The target is the MaoC-like domain-containing protein from Aspergillus.

Target sequence: MTEGIFAIKAEKIKNHAAKAWAEVKPLADVLPRPRHGPLAPFFGTPECDTVLKMALDEYLQKPSTPEFRSHLRVSGHIAFPGVVATGQTTTILVPLQVIGEVNVGPVRIDLEHHYNILSLCDVEVSEGGKMVALVVSNIPAQ

Starting binder sequence: MKKVLKQMIERYEEGKPEYFYYIRNGTPRNDKGEPMTEEEKEDTMQDYEDALQLVYDMLEEVERNE

All structures and changes in binding described here come from computation, not from measurement.

On this prediction, Y12F would make binding no different from that of the starting design. The binder's Tyr12, in helix 1, rests on the target's Phe43, and phenylalanine keeps that contact while also reaching the neighboring Phe42. The ring appears to matter more here than its hydroxyl. The starting design remains the running best.

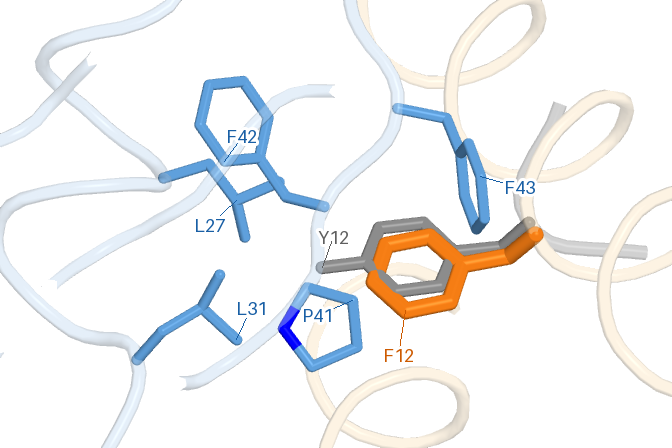
Y12F beside the target's Pro41, Phe42 and Phe43, with the old side chain in gray, the new one in orange and target residues in blue. These views use one predicted model apiece and draw its polar contacts as dashes; the text follows the consensus of the predictions, so the two can differ.

The R11I mutant is set against the running best, and its predicted binding is far inferior. The binder's Arg11, in helix 1, lies along the target's Phe43, Thr45 and Pro46 and forms a salt bridge with Asp49. Isoleucine keeps only the Phe43 contact, and the binder's Tyr48 loses touch with that same ring. The lost contacts need not be the cause, since a stiff, β-branched side chain may simply fit badly against this loop. The mutation is dropped.

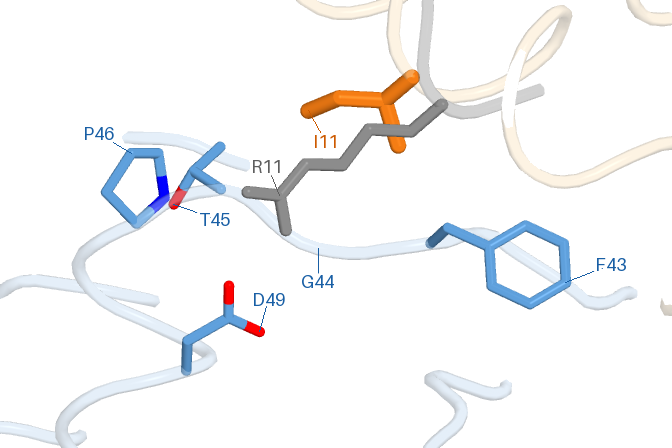
R11I next to the target's Phe43, Thr45, Pro46 and Asp49.

The R29S/D47E/A51F/L54F combination severely compromises predicted affinity, and no reliable bound structure emerges. In the running best, the binder's loop residue Arg29 only grazes the target's His36. In helix 2, Asp47 pairs with the target's Arg35 and hydrogen bonds to its backbone, Ala51 just reaches the target's Leu31, and Leu54 covers its Val30 and Leu31. A longer acid could misplace the Arg35 pairing, or the new rings could crowd the surface, but these possibilities cannot be separated. Nothing is carried forward.

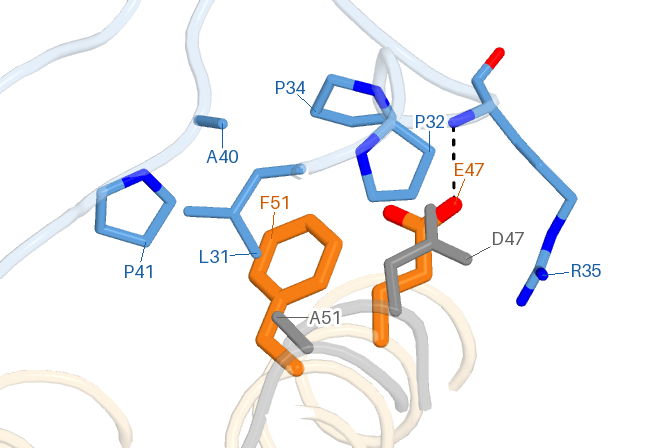
D47E and A51F near the target's Leu31, Pro34 and Arg35.

R11I/Y19F/D31T/D47N likely disfavors complex formation strongly, again leaving no trustworthy model of the complex. Besides repeating R11I, it removes the hydroxyl from the binder's Tyr19, which sits on the target's Pro41, and neutralizes the binder's Asp31 and Asp47, partners of the target's Arg33 and Arg35 respectively. Giving up these charge pairs is plausibly costly, but R11I is already very damaging alone, so the other mutations cannot be judged. The running best stands.

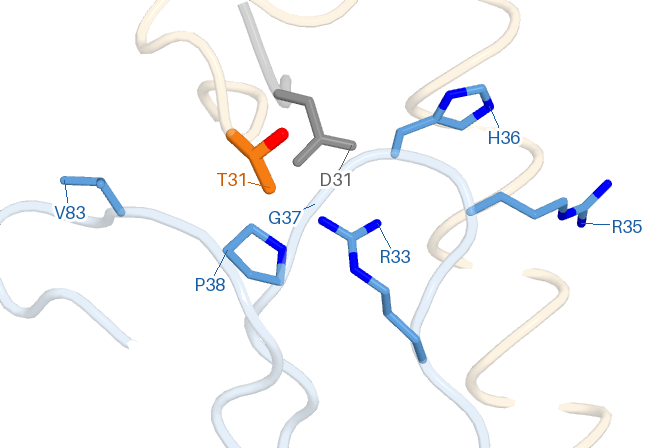
D31T, with the mutant laid onto the earlier design's pose, beside the target's Arg33, His36 and Gly37.

D43F would make binding much weaker, according to the prediction. The binder's Asp43, in helix 2, forms a salt bridge with the target's Arg35 and a hydrogen bond with His36. Phenylalanine still lies against both residues and keeps the backbone hydrogen bond to Arg35, but it cannot make the side-chain bonds, and the binder's Asp47 no longer packs against Arg35. This basic loop seems to need a polar partner more than a large surface. Asp43 stays.

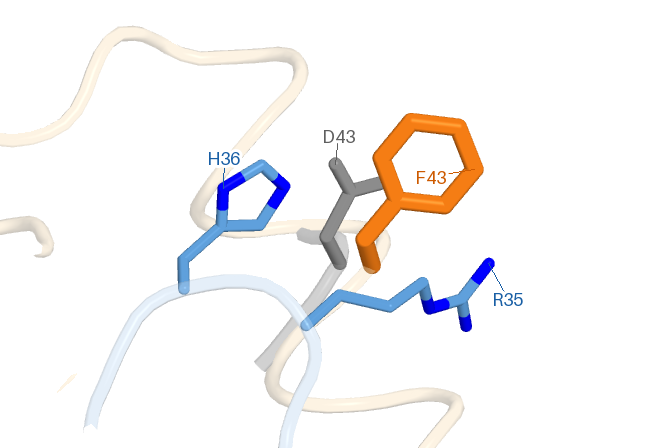
D43F against the target's Arg35 and His36.

Set against the running best, the D43A mutant shows inferior predicted binding. Alanine retains the backbone hydrogen bond and some packing with the target's Arg35, but loses the salt bridge and its contact with His36. Since both a small and a large nonpolar residue fall short, the carboxylate is probably what counts, and the larger penalty for phenylalanine suggests an added cost for bulk. Asp43 is again retained.

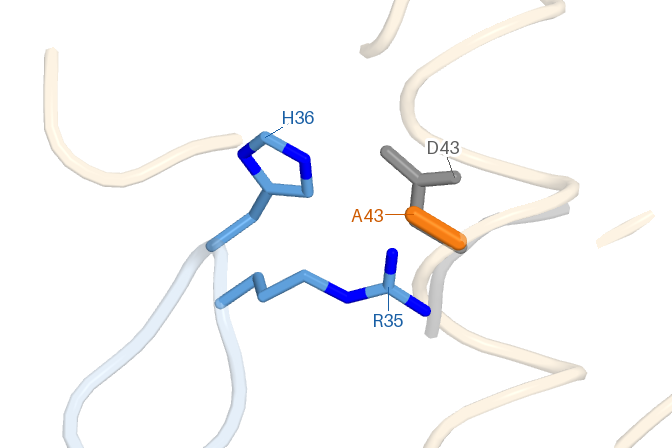
D43A against the target's Arg35 and His36.

The R11G mutation boosts predicted affinity for the target. Glycine gives up the salt bridge with the target's Asp49 and the packing on Thr45 and Pro46, and hardly meets Phe43. Its neighbors take over: the binder's Gln7 now hydrogen bonds to Asp49, and both Gln7 and Met8 reach Thr45. Removing the side chain probably lets helix 1 settle against the loop, which would outweigh glycine's usual cost in a helix. It also suggests that isoleucine suffers from its shape and not from the missing charge. This mutant becomes the running best.

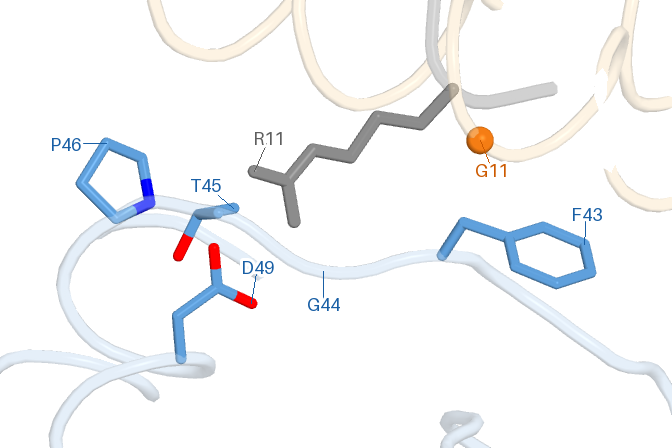
R11G facing the target's Phe43, Gly44, Thr45, Pro46 and Asp49.

M8F/G15A/Y22R/V55I likely favors complex formation. In binder helix 1, Phe8 keeps methionine's contacts with the target's Val24, Leu27 and Thr45 and adds Gly44, while Ala15 reaches the target's Phe43, which glycine did not steadily touch. Arg22 gains a contact with the target's Arg73, although this brings like charges together. In helix 2, Ile55 stays on the target's Leu27 and Met58 picks up its Val30. Some contacts go, including the bond from the binder's Gln7 to Asp49. Fuller nonpolar packing is a reasonable explanation, but no single mutation can be credited. All four join R11G in the new running best.

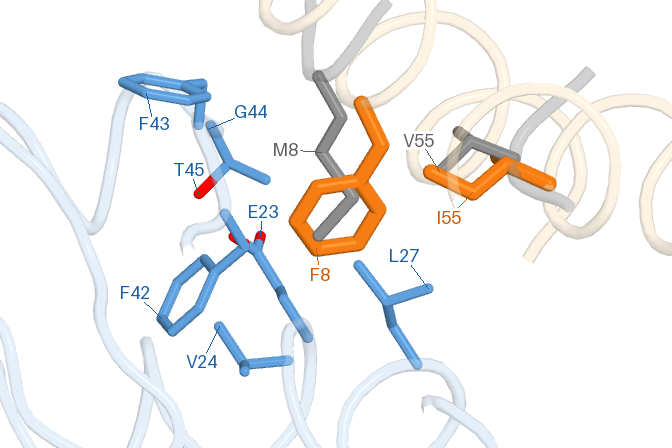
M8F and V55I around the target's Val24, Leu27, Gly44 and Thr45.

On this prediction, Y48I would leave binding about the same. The binder's Tyr48, in helix 2, spans the target's Pro41 and Phe43, whereas isoleucine touches only Pro41. The binder's Tyr19 now reaches Phe43, which may make up the difference. An aromatic ring therefore looks optional at position 48, but with no gain the running best keeps tyrosine.

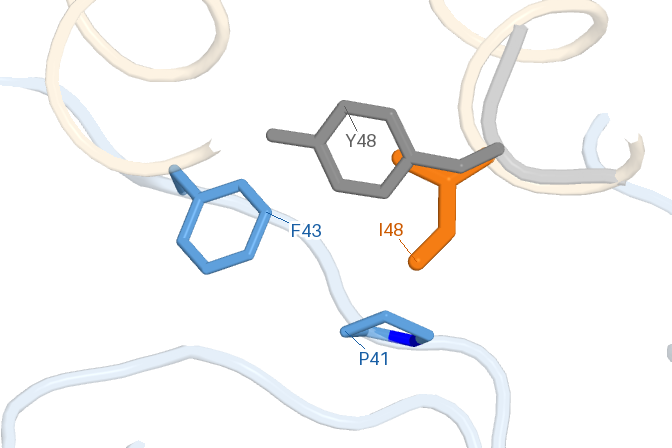
Y48I beside the target's Pro41 and Phe43.

The E40Q mutant is compared with the running best, and its predicted binding is essentially indistinguishable. Glutamate and glutamine at this helix 2 position both lie against the target's His36. Unlike the binder's Asp43, Glu40 forms no salt bridge, which may be why its charge is dispensable. The mutation is not adopted.

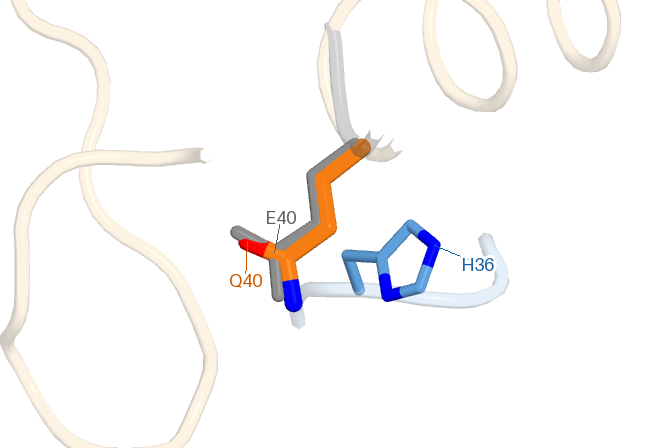
E40Q beside the target's His36.

The G11R/R22Y/I23Y/Q53E combination greatly compromises predicted affinity. The binder's restored Arg11 regains its salt bridge with the target's Asp49, contacts Phe43 and hydrogen bonds to the Gly44 backbone. Binder position 22 trades the target's Arg73 for packing and a backbone hydrogen bond at Ala85, Tyr23 merely brushes Arg73, and position 53 still has no lasting contact. Meanwhile, the binder's Tyr48 comes away from both Pro41 and Phe43 on the target. A side chain at position 11 may be propping the binder off the loop despite the new bonds, though the other mutations could contribute. The running best is unchanged.

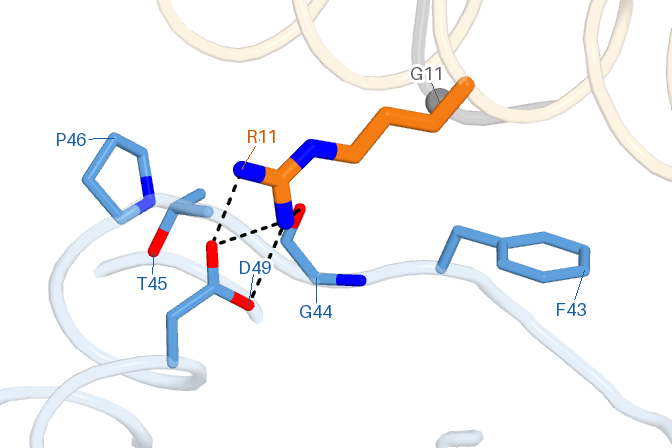
G11R against the target's Phe43, Gly44 and Asp49.

Y19L/N30K/M36I/Y48H likely disfavors complex formation. Binder position 19 moves from the target's Pro41 to Phe43, while His48 keeps Pro41 and loses Phe43. The binder's loop positions 30 and 36 give up their faint contacts with the target's His36. Elsewhere, the binder's Tyr12 loses its contact with Phe42 and the hydrogen bond it makes to the Pro41 backbone in the running best, and Asp31 loses its backbone pairing with His36. Because Y48I tolerates a similar change in contacts, this wider loosening is the more plausible cause. The mutant is set aside.

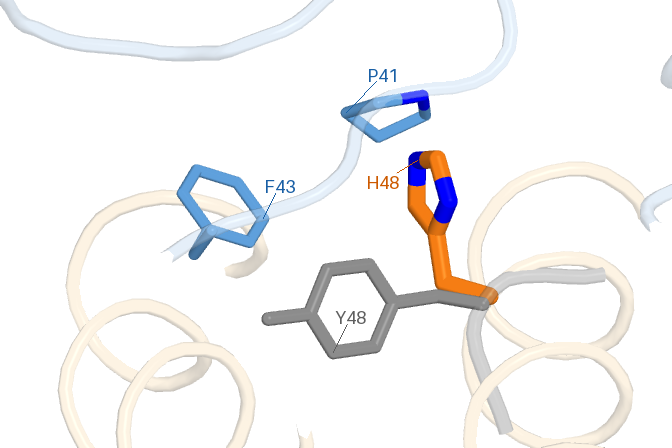
Y48H beside the target's Pro41 and Phe43.

F8L/A15V/Q46M/I55F would make binding far weaker on this prediction. The binder's Leu8 keeps the target's Leu27 and Gly44 and gains Phe42, but lets go of Val24 and Thr45. Val15 stays on the target's Phe43, Met46 remains at the fringe of Arg35, and Phe55 extends from Leu27 to the target's Leu31. The binder's Arg22 and Met58 lose the target's Arg73 and Val30, respectively. Shrinking position 8 while enlarging positions 15 and 55 may upset how the helices sit, although the contacts do not clearly account for so large a drop. None of these mutations is kept.

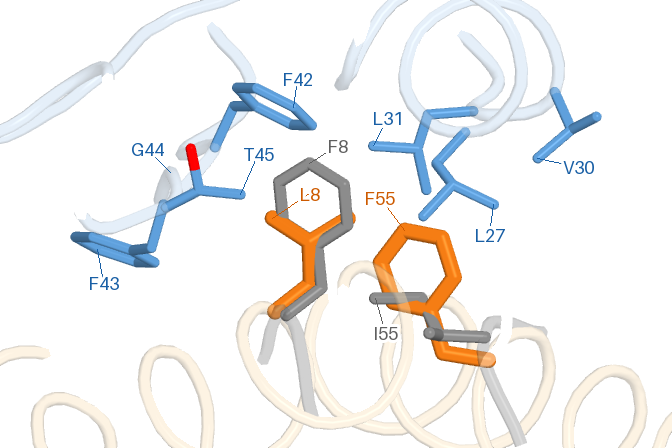
F8L and I55F among the target's Leu27, Leu31, Phe42, Gly44 and Thr45.

The F8V mutant proves inferior to the running best in predicted binding. Valine touches the target's Leu27, Phe43 and Gly44 but, like leucine, misses Val24 and Thr45. The binder's Val4 and Ile55 gain contacts, while its Arg22 and Leu54 lose theirs with the target's Arg73 and Val30. This single mutation supports the idea that position 8 needs enough reach to bridge the target's helix and the loop beside it. Phe8 stays.

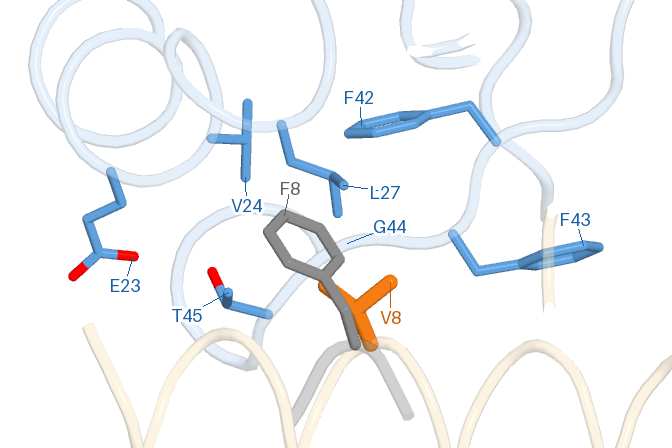
F8V among the target's Val24, Leu27, Phe43, Gly44 and Thr45.

The V4R/Y12T/E40N/D43G combination sharply compromises predicted affinity and yields no dependable bound arrangement. It replaces the binder's Val4, which lies against the target's Glu23, and removes the Tyr12 ring from the target's Phe42 and Phe43. It also shortens the binder's residue 40, next to the target's His36, and deletes the Asp43 carboxylate. The Asp43 loss is probably harmful, given the earlier substitutions there, but the share of each mutation is unknown. The running best holds.

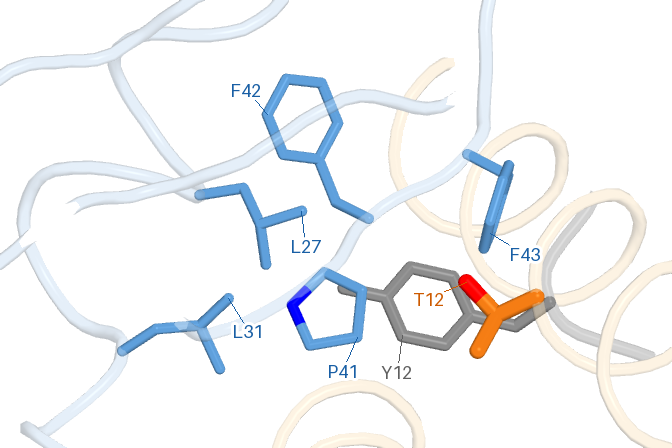
Y12T near the target's Pro41, Phe42 and Phe43.

M1F/R22H/D31Q/L54I likely disfavors complex formation. The binder's Phe1 rests on the target's Pro26 as methionine did, His22 has no stable contact with Arg73, and Ile54 shifts from the target's Val30 to its Leu31 and Pro32. In the binder's loop, Gln31 keeps the backbone pairing with the target's His36, but the salt bridge to Arg33 becomes a neutral hydrogen bond and the bond to the Gly37 backbone disappears. A weaker hold on this basic loop is a plausible cause, though it is not tested alone. The mutant is not carried forward.

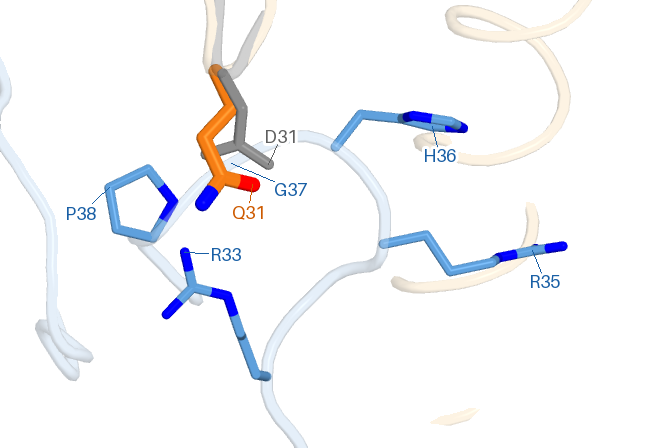
D31Q beside the target's Arg33, His36 and Gly37.

The best design overall is M8F/R11G/G15A/Y22R/V55I. It is predicted to bind far better than the starting design, and its interface is modelled with confidence.

Final binder sequence: MKKVLKQFIEGYEEAKPEYFYRIRNGTPRNDKGEPMTEEEKEDTMQDYEDALQLIYDMLEEVERNE

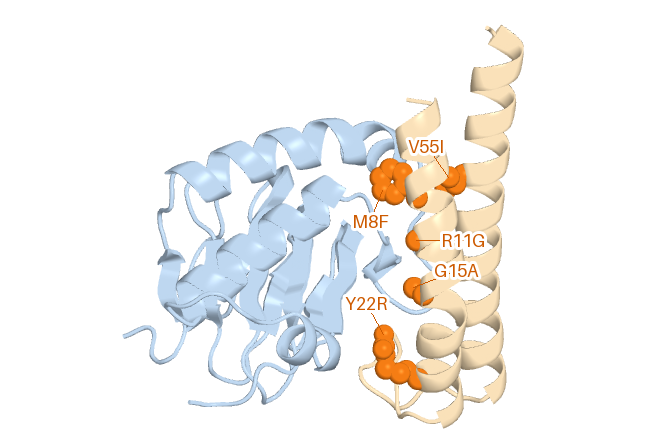
The whole final complex, with the target in pale blue, the binder in pale orange and the side chains that differ from the start as orange spheres.

Against this target, the predictions favor a binder that pairs acidic side chains with the basic loop from Arg33 to His36. The best supported is the binder's Asp43, which engages the target's Arg35 and His36 and should not be made nonpolar. The binder's Asp31 and Asp47, facing Arg33 and Arg35, also look worth keeping, though they are changed only in combinations. The charge at binder position 40 appears optional.

The predictions also favor a close, mostly nonpolar fit over the target's Val24, Leu27 and Val30 and its stretch from Pro41 to Pro46. On the binder, that means a large side chain such as phenylalanine at position 8, a ring at 12, and glycine at 11, where leaving room does better than a salt bridge to the target's Asp49. Position 48 accepts tyrosine or isoleucine. The binder's Ala15, Arg22 and Ile55 belong to the best design, but their individual value is unresolved. The main things to avoid are β-branched residues at positions 8 and 11, losing the aspartate at 43, and assuming that an extra hydrogen bond or salt bridge will repay a poorer fit.